# Fitting a minibinder to a Ruminiclostridium kinase

A phenylalanine on a strand of the target, a serine/threonine protein kinase from Ruminiclostridium, touched both helices of an 87-residue starting minibinder. Around it lay a mix of hydrophobic and charged side chains.

Target sequence: MGYDYNKIILNIKNGKHSRLGIGSSRIVYDLNDGFVVKIAKDIRGIFQNEAEHKTYLSHKSVLFAEVIDISEDNRFLIMPKAERIKNINTVLRYYRVKSIKSLFYKDKLIISDIHENNLSRNDLYRVSSWGLINNVPLIIDYGLTHNIFKKFYGYNRFFKKYKPIHYF

Starting binder: MEAARLRAAQAALRRALMAVEFALDDNRRRRRSSSSDDDDDDDDDDDDDDDGGGDDGRLRELLNKLQRQDRALRPAIRAAAVRRSRQ

This is the structural model for those sequences.
Amino acid sequence: MGYDYNKIILNIKNGKHSRLGIGSSRIVYDLNDGFVVKIAKDIRGIFQNEAEHKTYLSHKSVLFAEVIDISEDNRFLIMPKAERIKNINTVLRYYRVKSIKSLFYKDKLIISDIHENNLSRNDLYRVSSWGLINNVPLIIDYGLTHNIFKKFYGYNRFFKKYKPIHYF
Amino acid sequence: MEAARLRAAQAALRRALMAVEFALDDNRRRRRSSSSDDDDDDDDDDDDDDDGGGDDGRLRELLNKLQRQDRALRPAIRAAAVRRSRQ
């Protein structure tokens, strides 16, 4: 059996889990055990949790942070806690490359993973998509596929409202 | 704590995987450093598994072993994480 997500929600309500970040589609809480939970704010977060889970199941490159668990309704995704990277040079020095583009050419497996999972290379070039897990730079935010971007963040979607998911 | 040790082992394993993949890439470049940058559409880096004396063969075997161990760690890490979450 997987995680008890009702317990996680209760612990968040009771202040036992610190909020680490709020994005447009998901909120990230510290589970205090070396893991975080990404909680969908609305349907956008559900699709992104699902996309991260599918990519993790199919990937061959070791550059992707692990997905530990996902809820059956895709509202919750568990991942190892990452430390923030403020400068992309942290990644470049670790892998001894001049750019993320160069890294992806050296790790041929990630090019295949990006293609098969419809990932955006430009999104993966951003420092905010990377984090340190046990001092290793890994991609920690890879749920915004081209299809999801077009569906929710395309030209005509800028002002669209999405119904919040209620957890309490 | 078993979950933390398993995750640290996986991180080291993934670092080793990347180092091996880069070593294989470096070997391929050395074999292709022919005279100048000819456009060789021959593309005969046919490594009919010549393996150049076995270095690439040993590296590929190591890569496969590391990949298998990485995949084998995933269920154990998940099980330990779930168990801790329920305490």

Each variant below made substitutions in the best binder so far, called the current lead. All structures and binding effects were predicted by computation, and none was measured.

## 1. E21Q

Binder E21, on the first helix, lay against the target's acidic D107 and hydrogen-bonded to the backbone of K108. The calculation favored glutamine, and this variant became the current lead.

Q21 only grazed target K106, D107 and L109, so the benefit probably came from removing repulsion between neighboring negative charges.

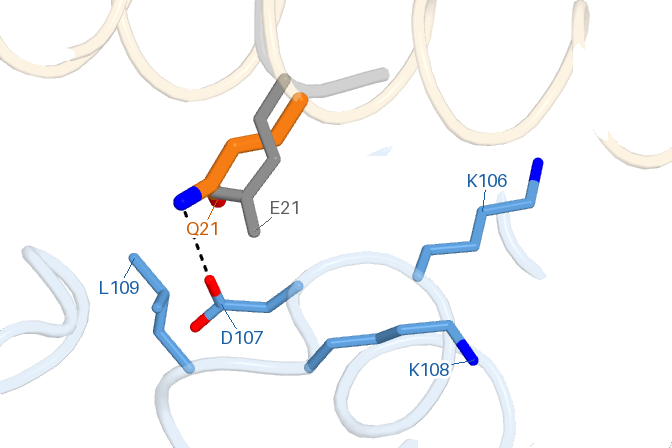
E21Q, with the old side chain in gray, the new one in orange, and target K106, D107, K108 and L109 in blue. Throughout, dashed lines are the polar contacts of just the one model drawn; the text counts only contacts that most of the models share.

## 2. M18L/D25F/R84Q

On the first helix, binder M18 nestled against target V62, L63 and Y95, and binder D25 met target K106. On the second, R84 touched target D33. The combination was expected to help and was carried forward.

L18 kept the same hydrophobic partners, while F25 spanned target Y105 and K106. Q84 added a hydrogen bond to the backbone of target D33, and binder Q10 gained one to target E66. Nonpolar packing and hydrogen bonding may both have contributed, but no single substitution could be credited.

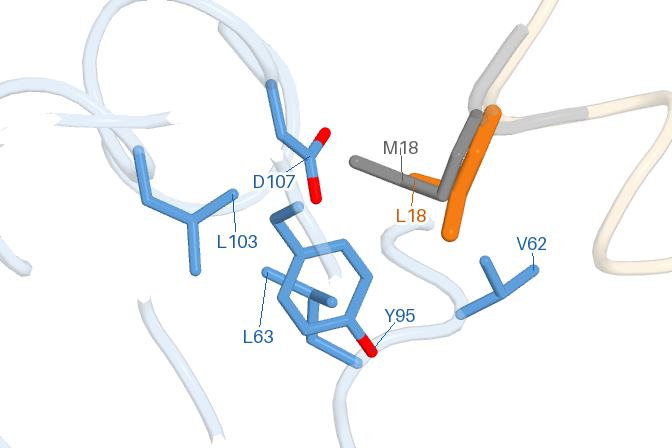
M18L beside target V62, L63, Y95, L103 and D107.

## 3. Q21F/F22W/Q87L

Binder Q21 skimmed the target around D107, F22 rested on target L103 and K106, and the terminal Q87 brushed target K7. This set was strongly disfavored by the calculation and was dropped.

The binder could no longer be placed reliably. Adjacent, larger aromatic rings may have crowded the first helix's interface, though there were no dependable contacts to confirm it.

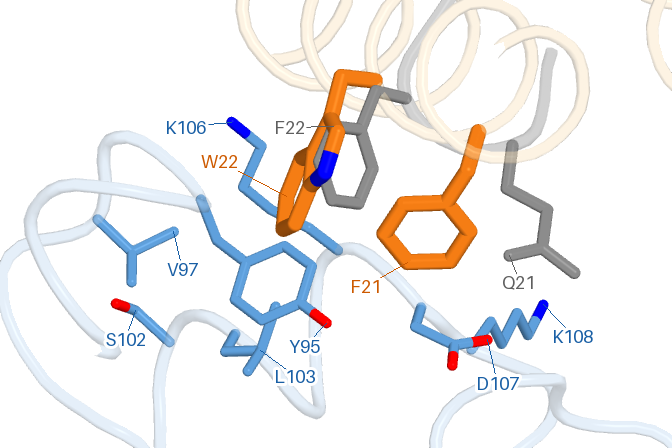
Q21F and F22W overlaid on the earlier pose, near target Y95, L103, K106 and D107.

## 4. D48S

D48 sat in the binder's acidic loop, without a lasting partner on the target. Serine made no appreciable predicted difference, so the current lead stayed.

S48 also remained unengaged, suggesting that this one loop charge mattered little.

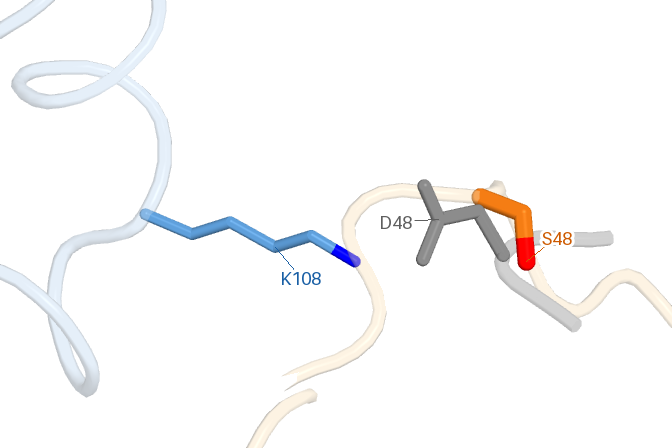
D48S shown with target K108.

## 5. R14T/L17V/V82I

Binder R14 and L17 both leaned on target V62, and R14 also formed a salt bridge with target E66. On the second helix, V82 covered target M1, G2 and Y3. The calculation favored the trio, making it the current lead.

The smaller T14 and V17 still reached target V62, although the salt bridge was gone, and I82 touched target G2 and Y3. Elsewhere, binder A11 met target N134, R15 met target V136, and R78 hydrogen-bonded to the backbone of target I68. Shorter side chains may have let the helices settle more snugly, but the individual effects were not separated.

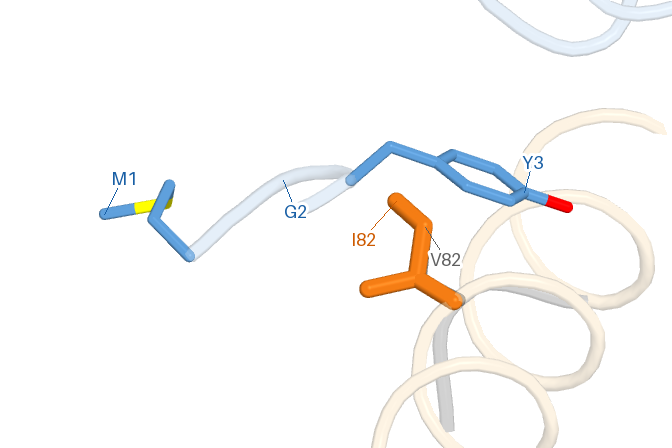
V82I beside target M1, G2 and Y3.

## 6. A3V/A81L/I82L

Binder A3 and A81, on different helices, both touched the target's phenylalanine, F35, while I82 lay on target G2 and Y3. These substitutions were expected to hurt badly and were discarded.

The binder shifted. L81 still touched target F35 and L82 met target Y3 and I68, but V3 came away, and binder R7 lost both F35 and its backbone hydrogen bond to target N134. Extra bulk around the ring plausibly displaced the helices, although I82L could share the blame.

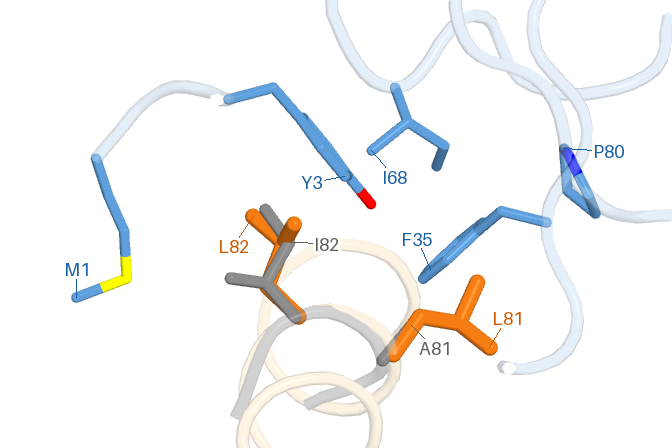
A81L and I82L near target Y3, F35 and I68, with the old binder overlaid on the new pose.

## 7. F22M

The ring of binder F22 now bridged target Y95 and K106. Methionine was disfavored by the calculation, and phenylalanine stayed.

M22 retained target Y95 but lost K106. A flat ring probably covered the tyrosine and the lysine's hydrocarbon stem better than a narrow, flexible chain could.

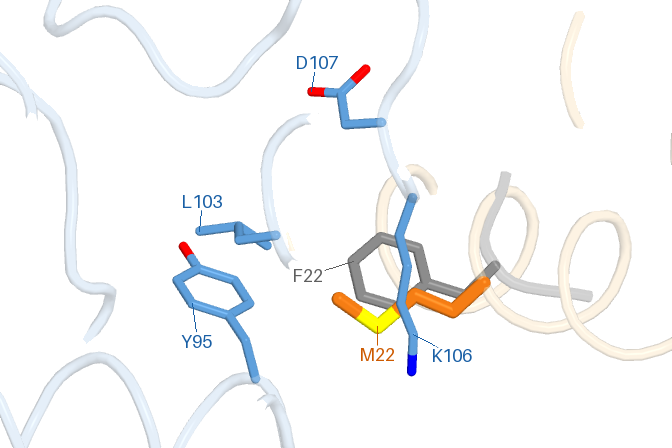
F22M among target Y95, L103, K106 and D107.

## 8. R7M/Q21V/Q84R

Binder R7 rested on target F35 and used its backbone to hydrogen-bond to target N134. Q21 by now hydrogen-bonded to target D107, and Q84 to the backbone of target D33. The calculation was essentially indifferent, and the variant was not kept.

M7 moved to target P80 and preserved the backbone bond. V21 touched target D107, and R84 only grazed target D33. The glutamines' hydrogen bonds seemed dispensable, unless new packing offset their loss.

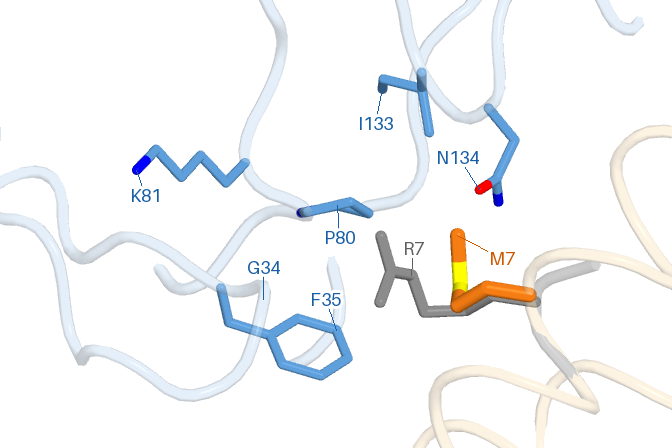
R7M near target F35, P80 and N134.

## 9. A3I/R7A/S85M

Binder A3 and R7 shared target F35, while S85, late in the second helix, touched target Y3 and made a backbone hydrogen bond to target K7. The calculation heavily disfavored this variant, leaving the current lead in place.

No trustworthy binding arrangement emerged. Disturbed packing around target F35 or Y3 was possible, but the cause remained unresolved.

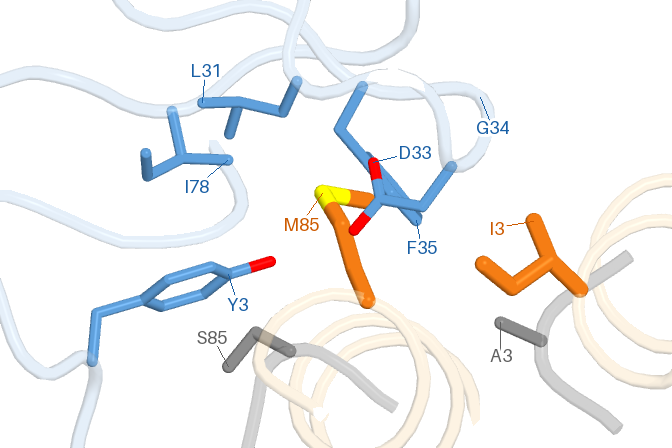
A3I and S85M overlaid on the earlier pose, near target Y3, L31, D33 and F35.

## 10. R7L/A8D/F25D

Along the first helix, R7 contacted target F35 and N134, A8 brushed N134, and F25 covered target Y105 and K106. Together the substitutions were expected neither to help nor to hurt, and none was adopted.

L7 kept the backbone bond and touched target F35 and P80, while D8 hydrogen-bonded to target N134. Binder D25 and D26 formed salt bridges with target K106, perhaps compensating for the lost aromatic contact.

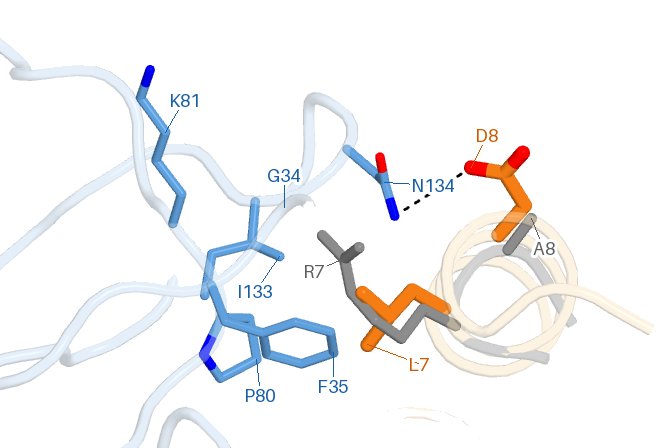
R7L and A8D beside target F35, P80 and N134.

## 11. R71A/R74V/S85W

On the second helix, R71 had no steady partner, R74 hydrogen-bonded to target Y56 and H59, and S85 met target Y3 and K7. Predicted binding stayed about level, so the current lead remained.

V74 gave up those hydrogen bonds and touched target E66, while W85 spread across target Y3, D4, K7 and I8. A gain and a loss may have cancelled. Position 85 evidently had room for a large side chain.

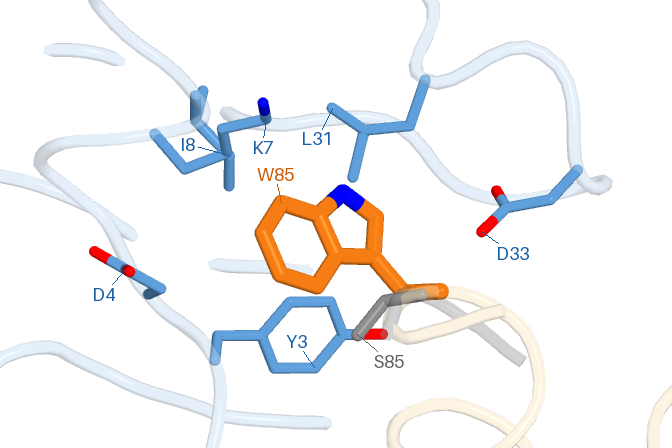
S85W with target Y3, D4, K7 and I8.

## 12. Q67M/R78I/I82V

Binder Q67 grazed target K60 and L109, and I82 sat on target G2 and Y3. Between them, R78 lay against target I68, hydrogen-bonded to its backbone and formed a salt bridge with target D69. Replacing all three was expected to hurt severely, and the variant was set aside.

M67 reached target V62 and V82 kept the same partners, but I78 retained only the packing against target I68. Binder Q10 also lost its bond to target E66. Since earlier leads had carried V82, losing the arginine's polar interactions seemed a likelier cause, though it was not tested alone.

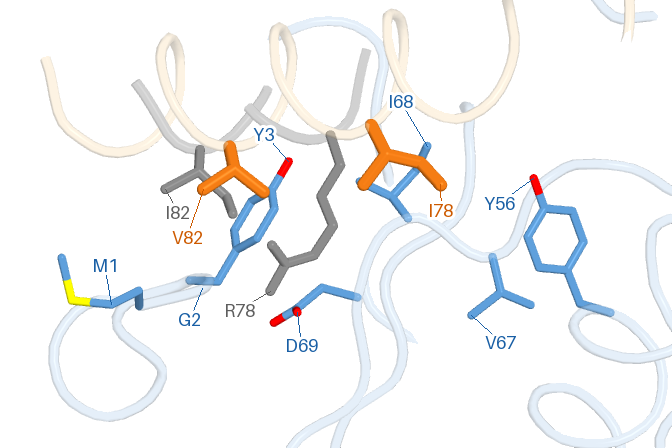
R78I and I82V near target G2, Y3, I68 and D69.

## 13. D45N/D46S/R71K

Binder D45 and D46 in the loop, like R71 on the second helix, had no persistent contact with the target. The calculation showed no real preference, and the current lead stood.

The replacements found no partners either, which probably explained the flat result.

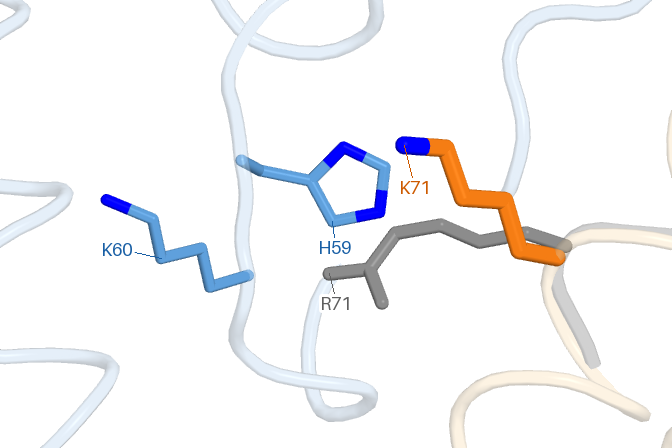
R71K shown with target H59 and K60.

## 14. T14S/L18F/D70S

Binder T14 touched target V62, L18 sat among target V62, L63 and Y95, and D70 had no regular partner. Sharply disfavored by the calculation, this variant went no further.

Its position on the target was too uncertain to interpret. Because both methionine and leucine had fitted at position 18, a rigid ring may have been too bulky, though either serine could have contributed.

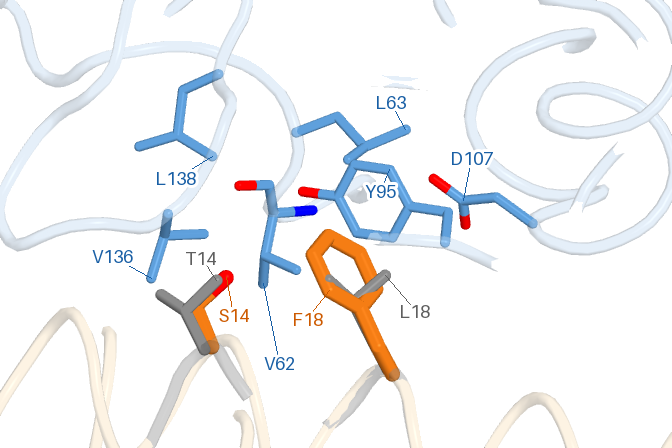
T14S and L18F overlaid on the earlier pose, beside target V62, L63 and Y95.

## 15. R7Q/D46E/R71H

Of these binder residues, only R7 steadily engaged the target, at F35 and N134. The predicted effect was neutral, and nothing was carried forward.

Q7 preserved both interactions. A hydrogen bond made by the backbone needs no particular side chain, which may explain this position's tolerance of glutamine, leucine and methionine.

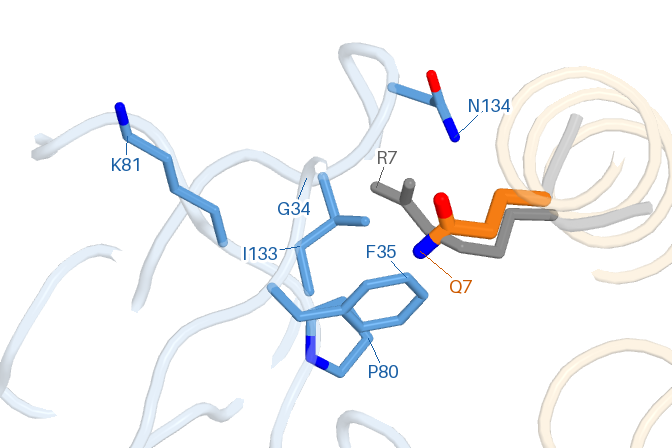
R7Q near target F35, P80 and N134.

## 16. F22I

Binder F22, lying against target Y95 and K106, became a branched isoleucine. This substitution was expected to hurt and was not retained.

I22 kept target K106 but lost Y95, the reverse of methionine. New contacts elsewhere, including a salt bridge from binder D26 to target K106, did not make up the difference. Together, the two single substitutions suggested that phenylalanine's value lay in reaching both partners.

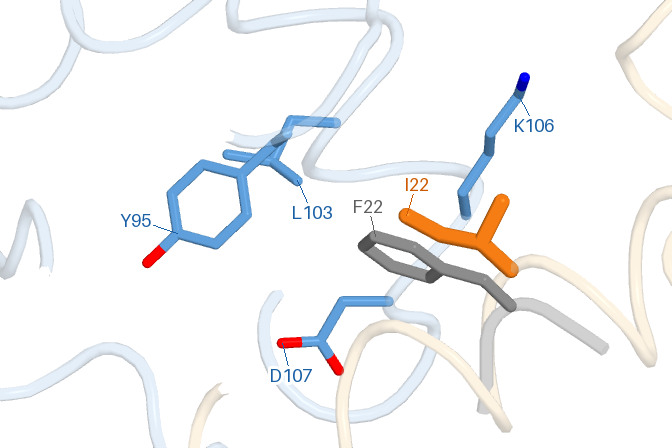
F22I among target Y95, L103, K106 and D107.

## 17. S85K

Binder S85 rested on target Y3, with a backbone hydrogen bond to target K7. The calculation strongly disfavored lysine, so serine remained.

This lone substitution left the binder without a reliable placement. Size alone was an unlikely cause, since tryptophan had been accommodated. A positive charge near target K7 and the nonpolar I8 was a more plausible problem.

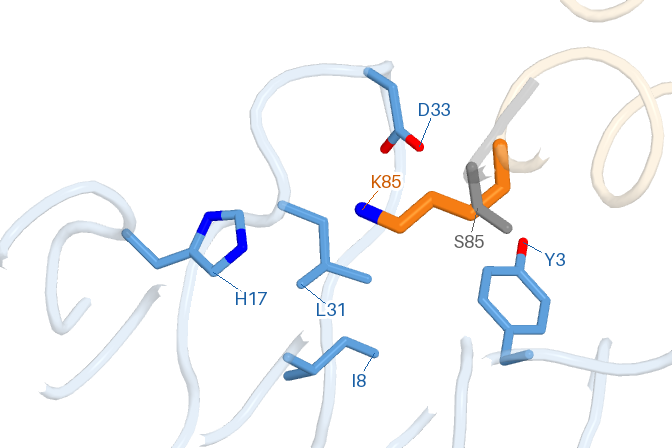
S85K overlaid on the earlier pose, near target Y3, I8, H17, L31 and D33.

## What this target wants from a binder

The best design was variant 5, carrying R14T/L17V/M18L/E21Q/D25F/V82I/R84Q. The calculation favored it over the start by a wide margin, and its interface was predicted with confidence.

Final binder: MEAARLRAAQAALTRAVLAVQFALFDNRRRRRSSSSDDDDDDDDDDDDDDDGGGDDGRLRELLNKLQRQDRALRPAIRAAAIRQSRQ

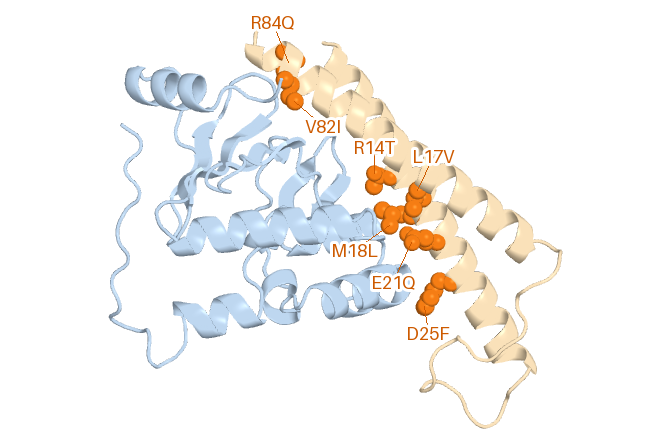
The final complex, with the target in pale blue, the binder in pale orange and side chains that differ from the start as orange spheres.

On the first helix, the predictions favored phenylalanine at 22 to span target Y95 and K106, and an uncharged residue such as glutamine at 21 beside target D107. Both lessons rested on single substitutions. Combined changes supported modestly sized side chains at 14, 17 and 18 around target V62, alanines at 3 and 81 against target F35, and arginine at 78 to engage target I68 and D69.

The predictions argued directly against lysine at 85 and methionine or isoleucine at 22. Less certainly, they warned against added bulk at 3 and 81, aromatic rings at 18 and 21, and tryptophan at 22. Binder positions 7 and 25 accepted several chemistries, while 71 and the tested acidic loop positions appeared free to vary.